Interviewer: The target is an OmpA-like domain-containing protein from Alphaproteobacteria: MRVNFAFDSAAIALDQKPALRQLCRIMEEMDIKLVRVIGHTDAVGGAAYNQQLSMLRAKEVTRFFADECHIALERLEAVGVGEQFLLNSGNPKADENRRVEFQAVS

The starting nanobody, numbered sequentially, is: QVQLVESGGGLVQAGGSLRLSCAASGSIFDIILMGWYRQAPGKERELVAAIFLETFIYYADSVKGRFTISRDNAKNTVYLQMNSLKPEDTAVYYCNFVAQPPSGGGSPLGDYWGKGTPVTVSS

Co-folded model of the target and the binder:
Amino acid sequence: MRVNFAFDSAAIALDQKPALRQLCRIMEEMDIKLVRVIGHTDAVGGAAYNQQLSMLRAKEVTRFFADECHIALERLEAVGVGEQFLLNSGNPKADENRRVEFQAVS
Amino acid sequence: QVQLVESGGGLVQAGGSLRLSCAASGSIFDIILMGWYRQAPGKERELVAAIFLETFIYYADSVKGRFTISRDNAKNTVYLQMNSLKPEDTAVYYCNFVAQPPSGGGSPLGDYWGKGTPVTVSS
């Protein structure tokens, strides 16, 4: 499950915000104690830079949930994994590698 | 182009049962949320049941124990089994998916809604 990003960007595109707001509504209704938000990059650039960019992507999504949806920050865990887990390993530069994924922990 | 199509609505006597289905008519890639909402005349649309991140299920208090949400991932279909129906369950029922379309990983998440299927429960 993915929020997609432009190259070298952590900005959430405006056309993705309506879907994120719908997820907010459901998260408020459900008693899910922790949602992990996992940031990813493609394989372009250095690993240390991509680690930082992936964390920033995860944090921007958690900030959106906190600010727009009033989800308590303790219910959100941001994790950046850089390019370590490519969605399309056959094309390491593909757009779909630049993403944030969600996991419900509880 | 993704379209959600509800079916299974209709007229039923109180105490009866209906099974609603909602299927995507088109390709959908990653489904995050499958839900059922309803709107009775003169009332706000309300969440009835949902499946979030494949494993978390929500029911509104008014339907707990009577309604069951389920899904068939192979068919991208969500179901709502409605048992022990009451006149206050009369509403138009809408399905909702939050999902990614299949046209590549760069496409935005979609918030998809069906056109609604009316359910009338007579006393």

Designer: All structures and substitution effects here are computed, not measured.

Interviewer: Is I32M, F56E and G110P in the binder a harmful or helpful step?

Designer: Harmful, the prediction suggests. Binder F56 originally lies against target M30, I32, A104 and S106, and the variant has no reliable pose. Glutamate may suit that largely nonpolar patch poorly, though its effect isn't isolated.

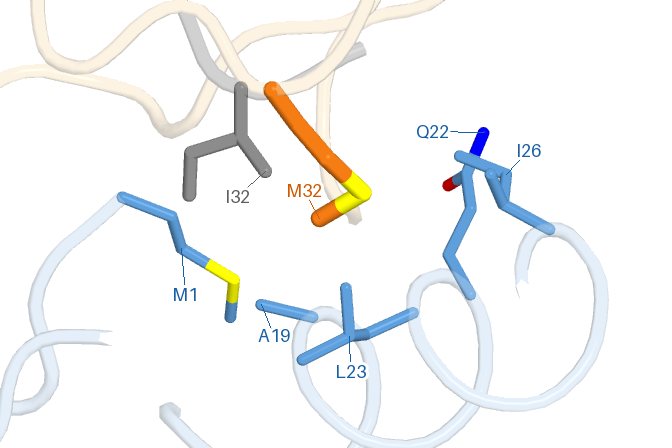
I32M near target M1 and L23, with the old side chain gray, the new orange and target residues blue. These views use one predicted model apiece and draw its polar contacts as dashes; the text follows the consensus of the predictions, so the two can differ.

Interviewer: True or false: D30E, A50M, L53V and Q100P together weaken binding.

Designer: True, as predicted. In the current lead, D30 forms a salt bridge with target R2, and L53 meets target A104. The variant can't be placed confidently, so the cause is unclear.

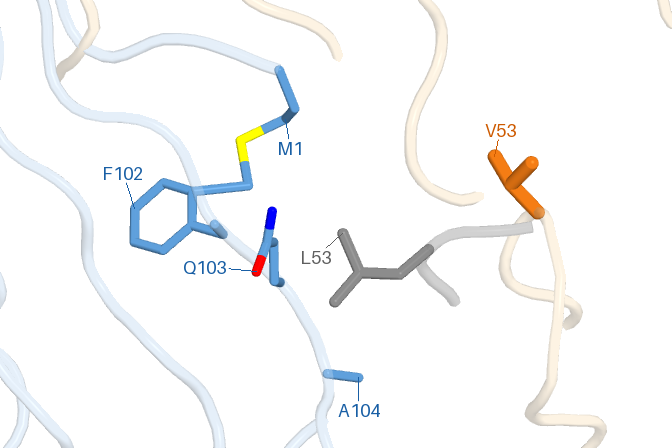
L53V overlaid on the earlier pose, near target F102 and A104.

Interviewer: Verdict on A50F, F56V and P108H?

Designer: Predicted to be detrimental, with no dependable pose. Binder A50 only grazes target I26 and M30. Phenylalanine might crowd them, while valine at 56 offers less packing surface than the ring it replaces.

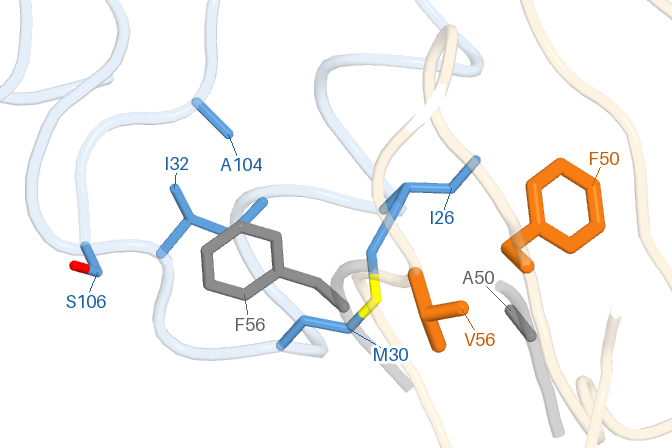
F56V and A50F beside target I26, M30 and A104.

Interviewer: Do L53D, V98N and L109W hurt or help?

Designer: They hurt, by the prediction, and the pose is uncertain. Binder L53 covers target A104, and V98 covers target Q22 and L23. Polar replacements there may be costly to bury.

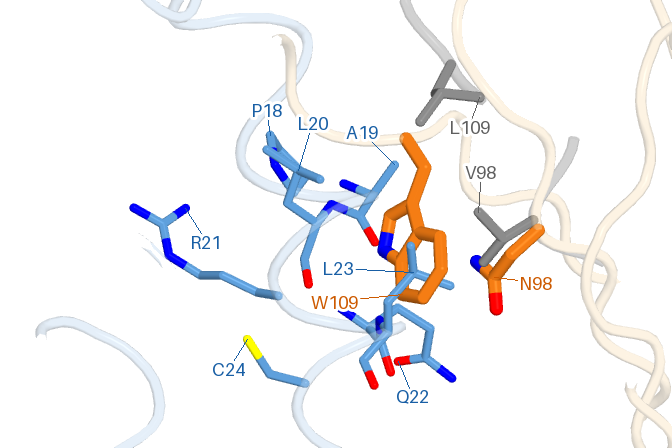
L109W and V98N overlaid on the earlier pose, near target A19, Q22 and L23.

Interviewer: True or false: the F29Q, L33P and L109W variant binds less tightly.

Designer: True, in the modelling, and no clear pose emerges. Binder L33 starts against target L23 and I26. Proline could lose that packing and distort CDR1.

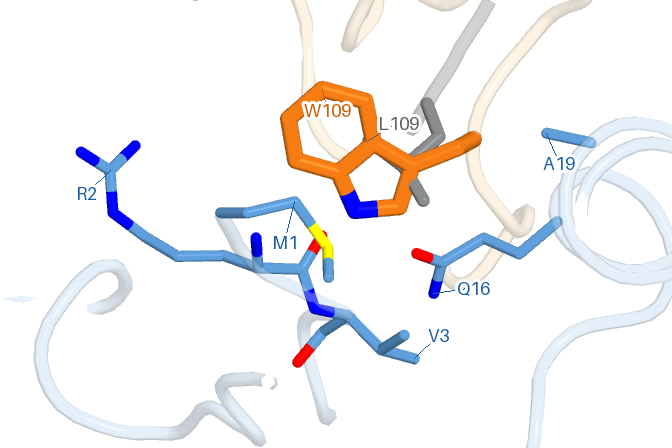
L109W overlaid on the earlier pose, near target Q16 and A19.

Interviewer: Verdict on L53T, F56W, S107T and D111E?

Designer: Computed as detrimental. Binder L53 and F56 both touch target A104, so reshaping them together may spoil the fit, but there is no trustworthy pose to check.

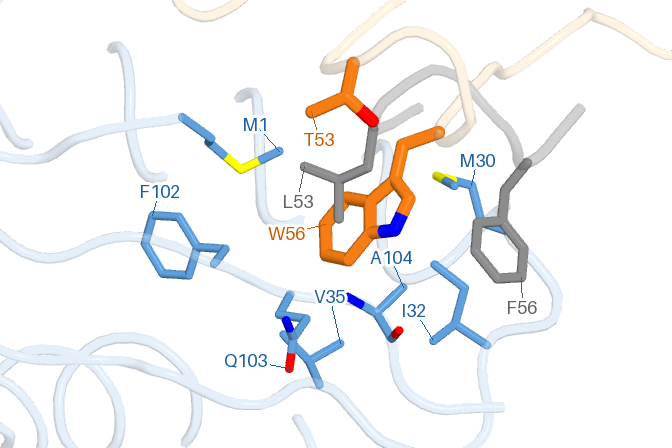
F56W and L53T beside target M30, I32 and A104.

Interviewer: Are L53R, Y58I and N96M harmful or helpful?

Designer: Harmful, according to the prediction. Binder Y58 and N96 hydrogen-bond to target E29 and Q22, respectively. Their nonpolar replacements are ill-suited to that role, although the new contacts are unresolved.

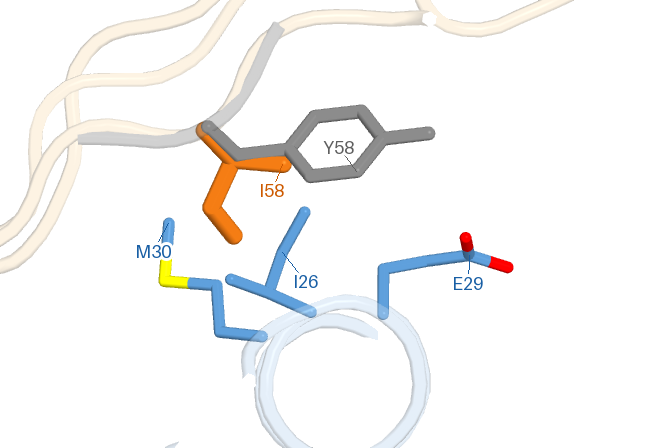
Y58I overlaid on the earlier pose, near target E29 and M30.

Interviewer: True or false: D30S, I51L and N96Y loosen binding.

Designer: False; predicted binding tightens, and this becomes the current lead. Binder Y96 trades a hydrogen bond to target Q22 for packing on Q22 and I26, plausibly because its ring covers more of that helix. Binder S30 gives up the salt bridge to target R2 but hydrogen-bonds to the M1 backbone, while L53 gains target V35 and F102. Position 51 still just brushes target M30.

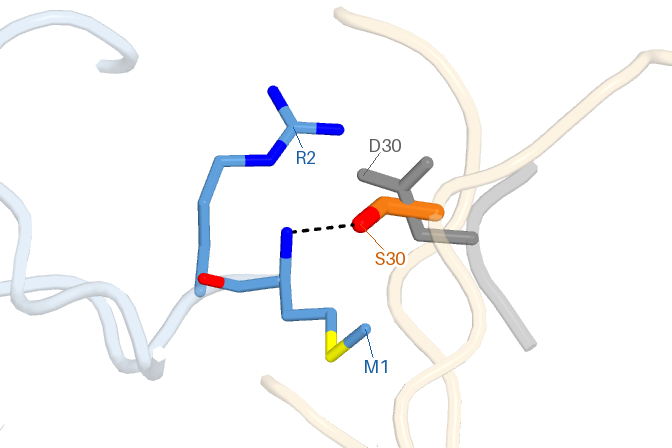
D30S beside target M1 and R2.

Interviewer: Verdict on S30V, I57N, P101K and S103D?

Designer: Predicted to be strongly detrimental. Valine lacks the hydroxyl of binder S30, which may cost the bond to target M1. Without a credible pose, that remains a guess.

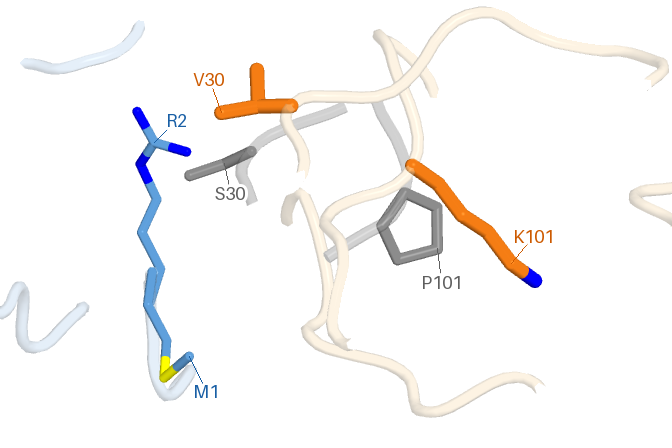
S30V and P101K with target M1 and R2.

Interviewer: Do S30D, Y58K, P102L and S107N hurt or help?

Designer: They help greatly in the prediction, and all carry forward. The pose shifts, and binder K58 hydrogen-bonds to the backbone of target E29 while resting on M30. Lysine's long stem and charged tip can serve both roles. Binder D30 keeps the bond to target M1, N107 loses a backbone bond to target N4, and L102 makes no lasting contact. No substitution can take sole credit.

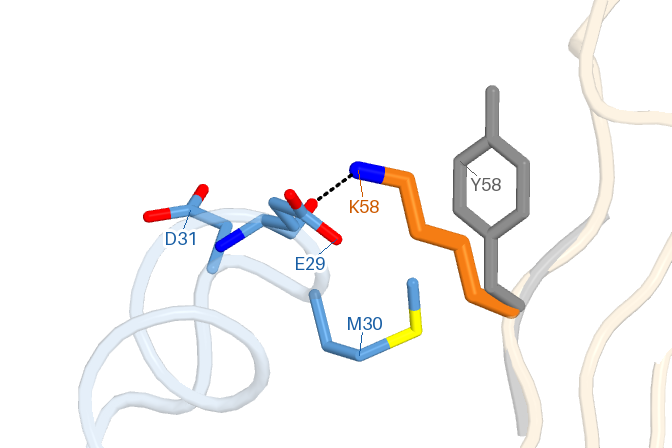
Y58K near target E29 and M30, with the old binder overlaid on the new pose.

Interviewer: True or false: D30N, I32K, L33Q and F52Y weaken the current lead.

Designer: True; expected binding is much weaker, with no settled pose. Binder F52 sits among target L23, I26, M27, M30 and I32, while binder I32 and L33 touch target methionines. Added polarity probably suits these greasy surfaces badly.

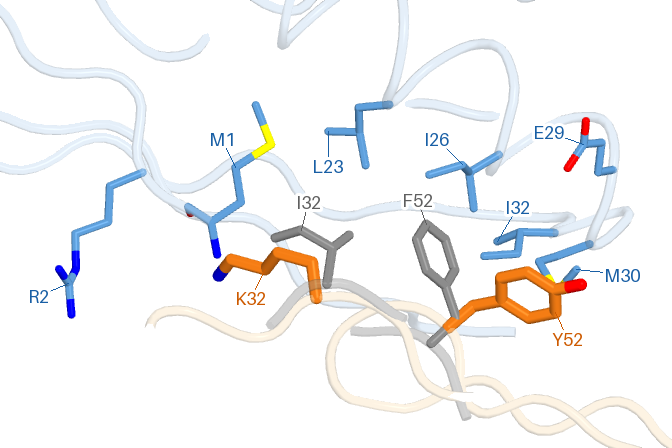
F52Y and I32K overlaid on the earlier pose, near target M1, I26 and M30.

Interviewer: Verdict on V98Y, P101T and P108R?

Designer: Highly detrimental, as modelled. Binder V98 rests on target I26, where tyrosine may be too bulky, though the variant's placement is uncertain.

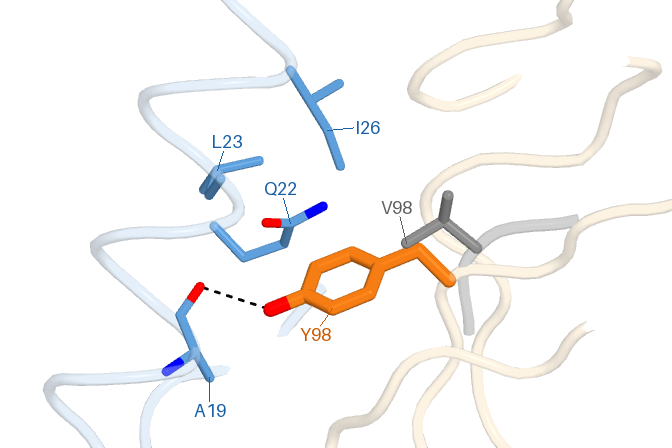
V98Y beside target Q22, L23 and I26.

Interviewer: Are I32L, F52L, G106W and P108F harmful or helpful?

Designer: Very harmful, the prediction says. Binder L52 loses target L23 and M27, yet L32 gains target L23 and I26, and the new aromatics hardly reach the target. These contacts don't explain so large a drop.

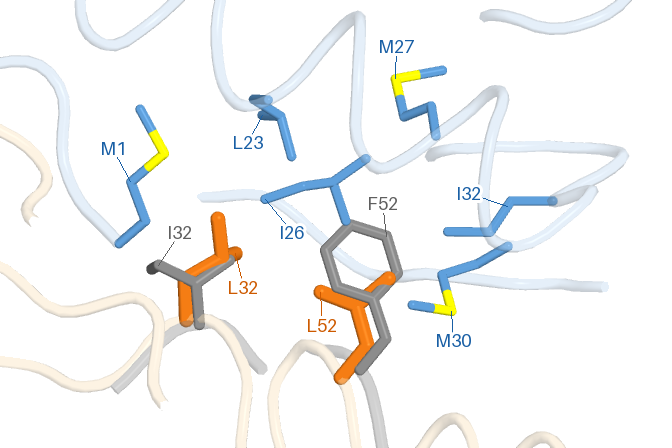
F52L and I32L among target L23, I26 and M30.

Interviewer: True or false: F29S, L53E and P108L reduce affinity.

Designer: True; predicted affinity falls sharply. Binder S29 loses target R2, and E53 leaves target F102 and A104 to hydrogen-bond with the M1 backbone. Binder L108 gains target P18 and Q22, apparently too little to offset the lost packing.

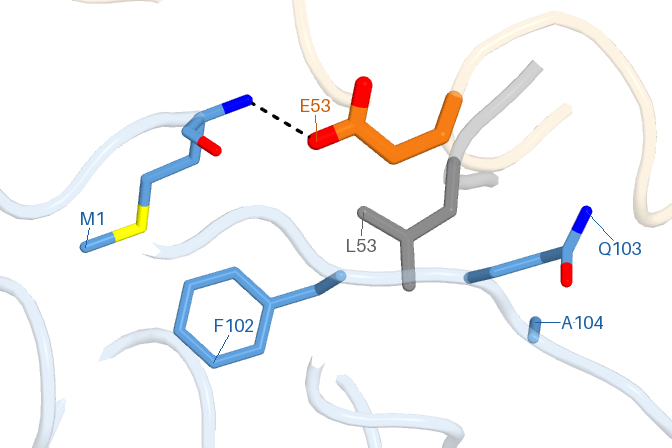
L53E near target M1, F102 and A104.

Interviewer: Verdict on D30W, I32W, F52V and L53M?

Designer: Computed as severely detrimental. Binder V52 keeps target M30 and I32 but loses L23, I26 and M27. Binder W30 packs against target M1 without the former hydrogen bond. Both W32 and M53 gain target L23, so the cause is ambiguous.

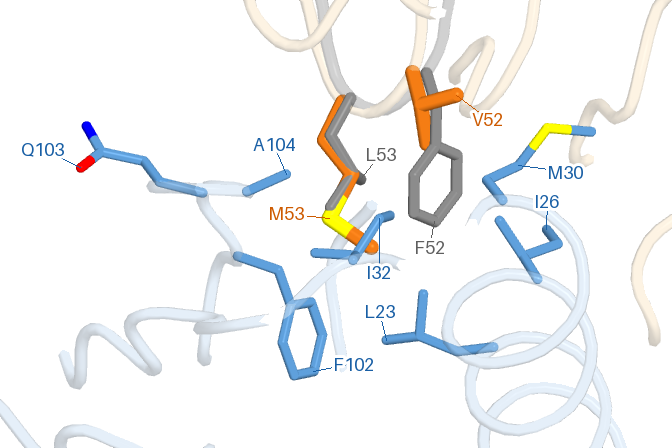
F52V and L53M among target L23, M30 and F102.

Interviewer: Do L51I, K58Y, Q100F and P108R hurt or help?

Designer: They hurt badly in the prediction. Binder F100 adds target R2 and R108 forms a salt bridge with target D15, but the pose shifts. Binder Y58 lacks the bond to target E29, and A50, F52 and F56 each lose packing. Those losses may outweigh the gains.

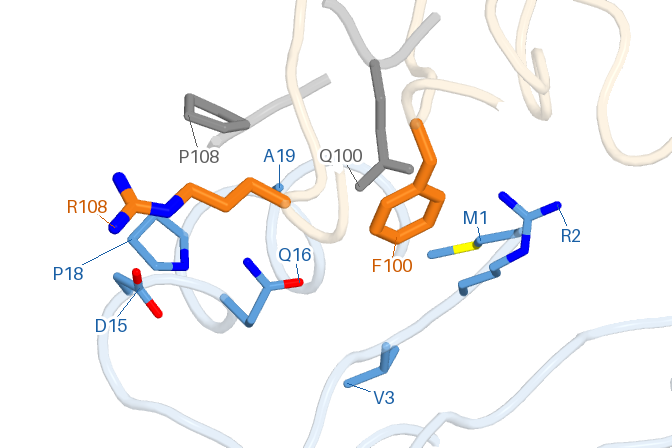
Q100F and P108R near target M1, R2 and D15.

Interviewer: True or false: the L33T, G106A and D111A variant binds less tightly.

Designer: True, predicted to be far less tightly bound, with no convincing pose. Binder L33 leans on target M30, while the other two positions only skim the target. Shorter, more polar threonine may forfeit that packing.

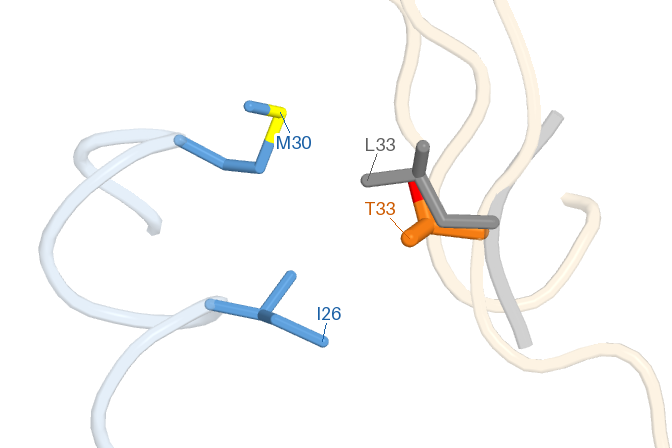
L33T overlaid on the earlier pose, near target I26 and M30.

Interviewer: Verdict on F52I, T55E and Q100W?

Designer: Predicted to be beneficial, making this the current lead. Binder Q100 packs only against target M1. In a shifted pose, W100 spans target M1, R2, V3, A19, L23 and F102 and hydrogen-bonds to the R2 backbone. Its broad ring seems to fit where loop, helix and strand meet. Binder E55 gains a hydrogen bond to target Q103, while I52 retains just target M30 and I32. Tryptophan is a plausible driver, but it isn't tested alone.

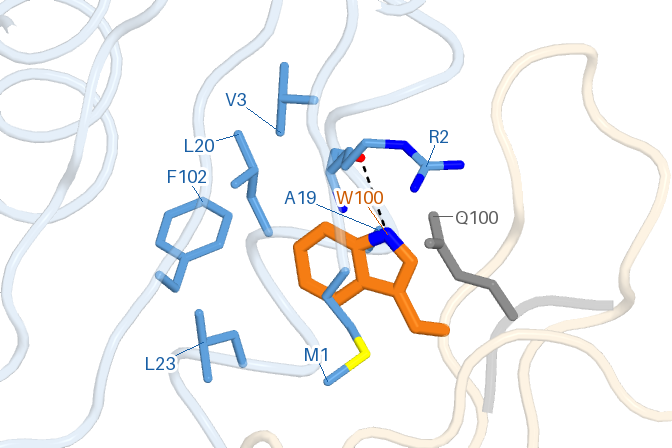
Q100W among target M1, R2, V3, A19, L23 and F102.

Interviewer: Are I52F, V98Y and W100Q harmful or helpful?

Designer: Very harmful, as predicted, and the pose becomes unreliable. The step removes the tryptophan and puts a bulky ring where binder V98 meets target Q22 and I26. Either could matter.

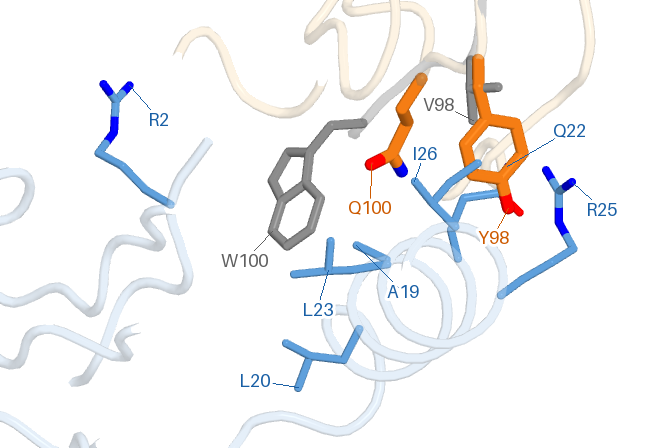
W100Q and V98Y overlaid on the earlier pose, near target Q22, L23 and I26.

Interviewer: Which design comes out best?

Designer: The one carrying I51L, F52I, T55E, Y58K, N96Y, Q100W, P102L and S107N. It is predicted to be far better than the start, with a confidently modelled interface: QVQLVESGGGLVQAGGSLRLSCAASGSIFDIILMGWYRQAPGKERELVAALILEEFIKYADSVKGRFTISRDNAKNTVYLQMNSLKPEDTAVYYCYFVAWPLSGGGNPLGDYWGKGTPVTVSS

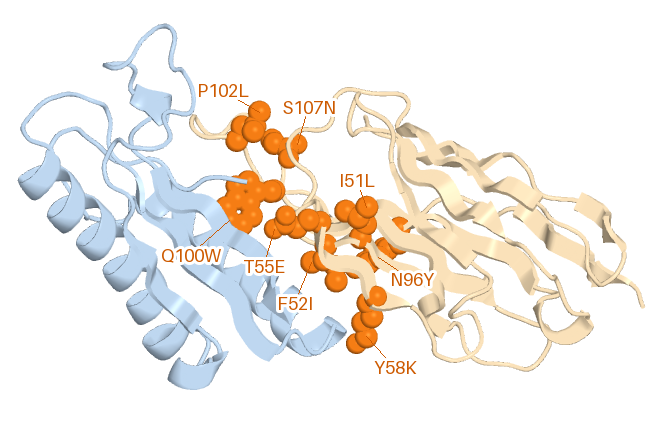
The final complex, with the target pale blue, the binder pale orange and side chains that differ from the start as orange spheres.

Interviewer: What does this target want from a binder?

Designer: The predictions favor broad hydrophobic packing. That means tryptophan at binder position 100, between target M1, L23 and F102, and aliphatic side chains at binder 32, 33, 52 and 98, around the target helix bearing Q22, I26 and M30. Binder L53 and F56 cover the target strand around A104. Polar partners complete the interface: binder E55 with target Q103, K58 with the target M30 backbone, and D111 with target R25.

They disfavor replacing binder L53, putting proline or polar residues at 33, and placing asparagine or tyrosine at 98. A new salt bridge doesn't necessarily make up for lost packing. Because every step combines substitutions, each of these preferences is an inference.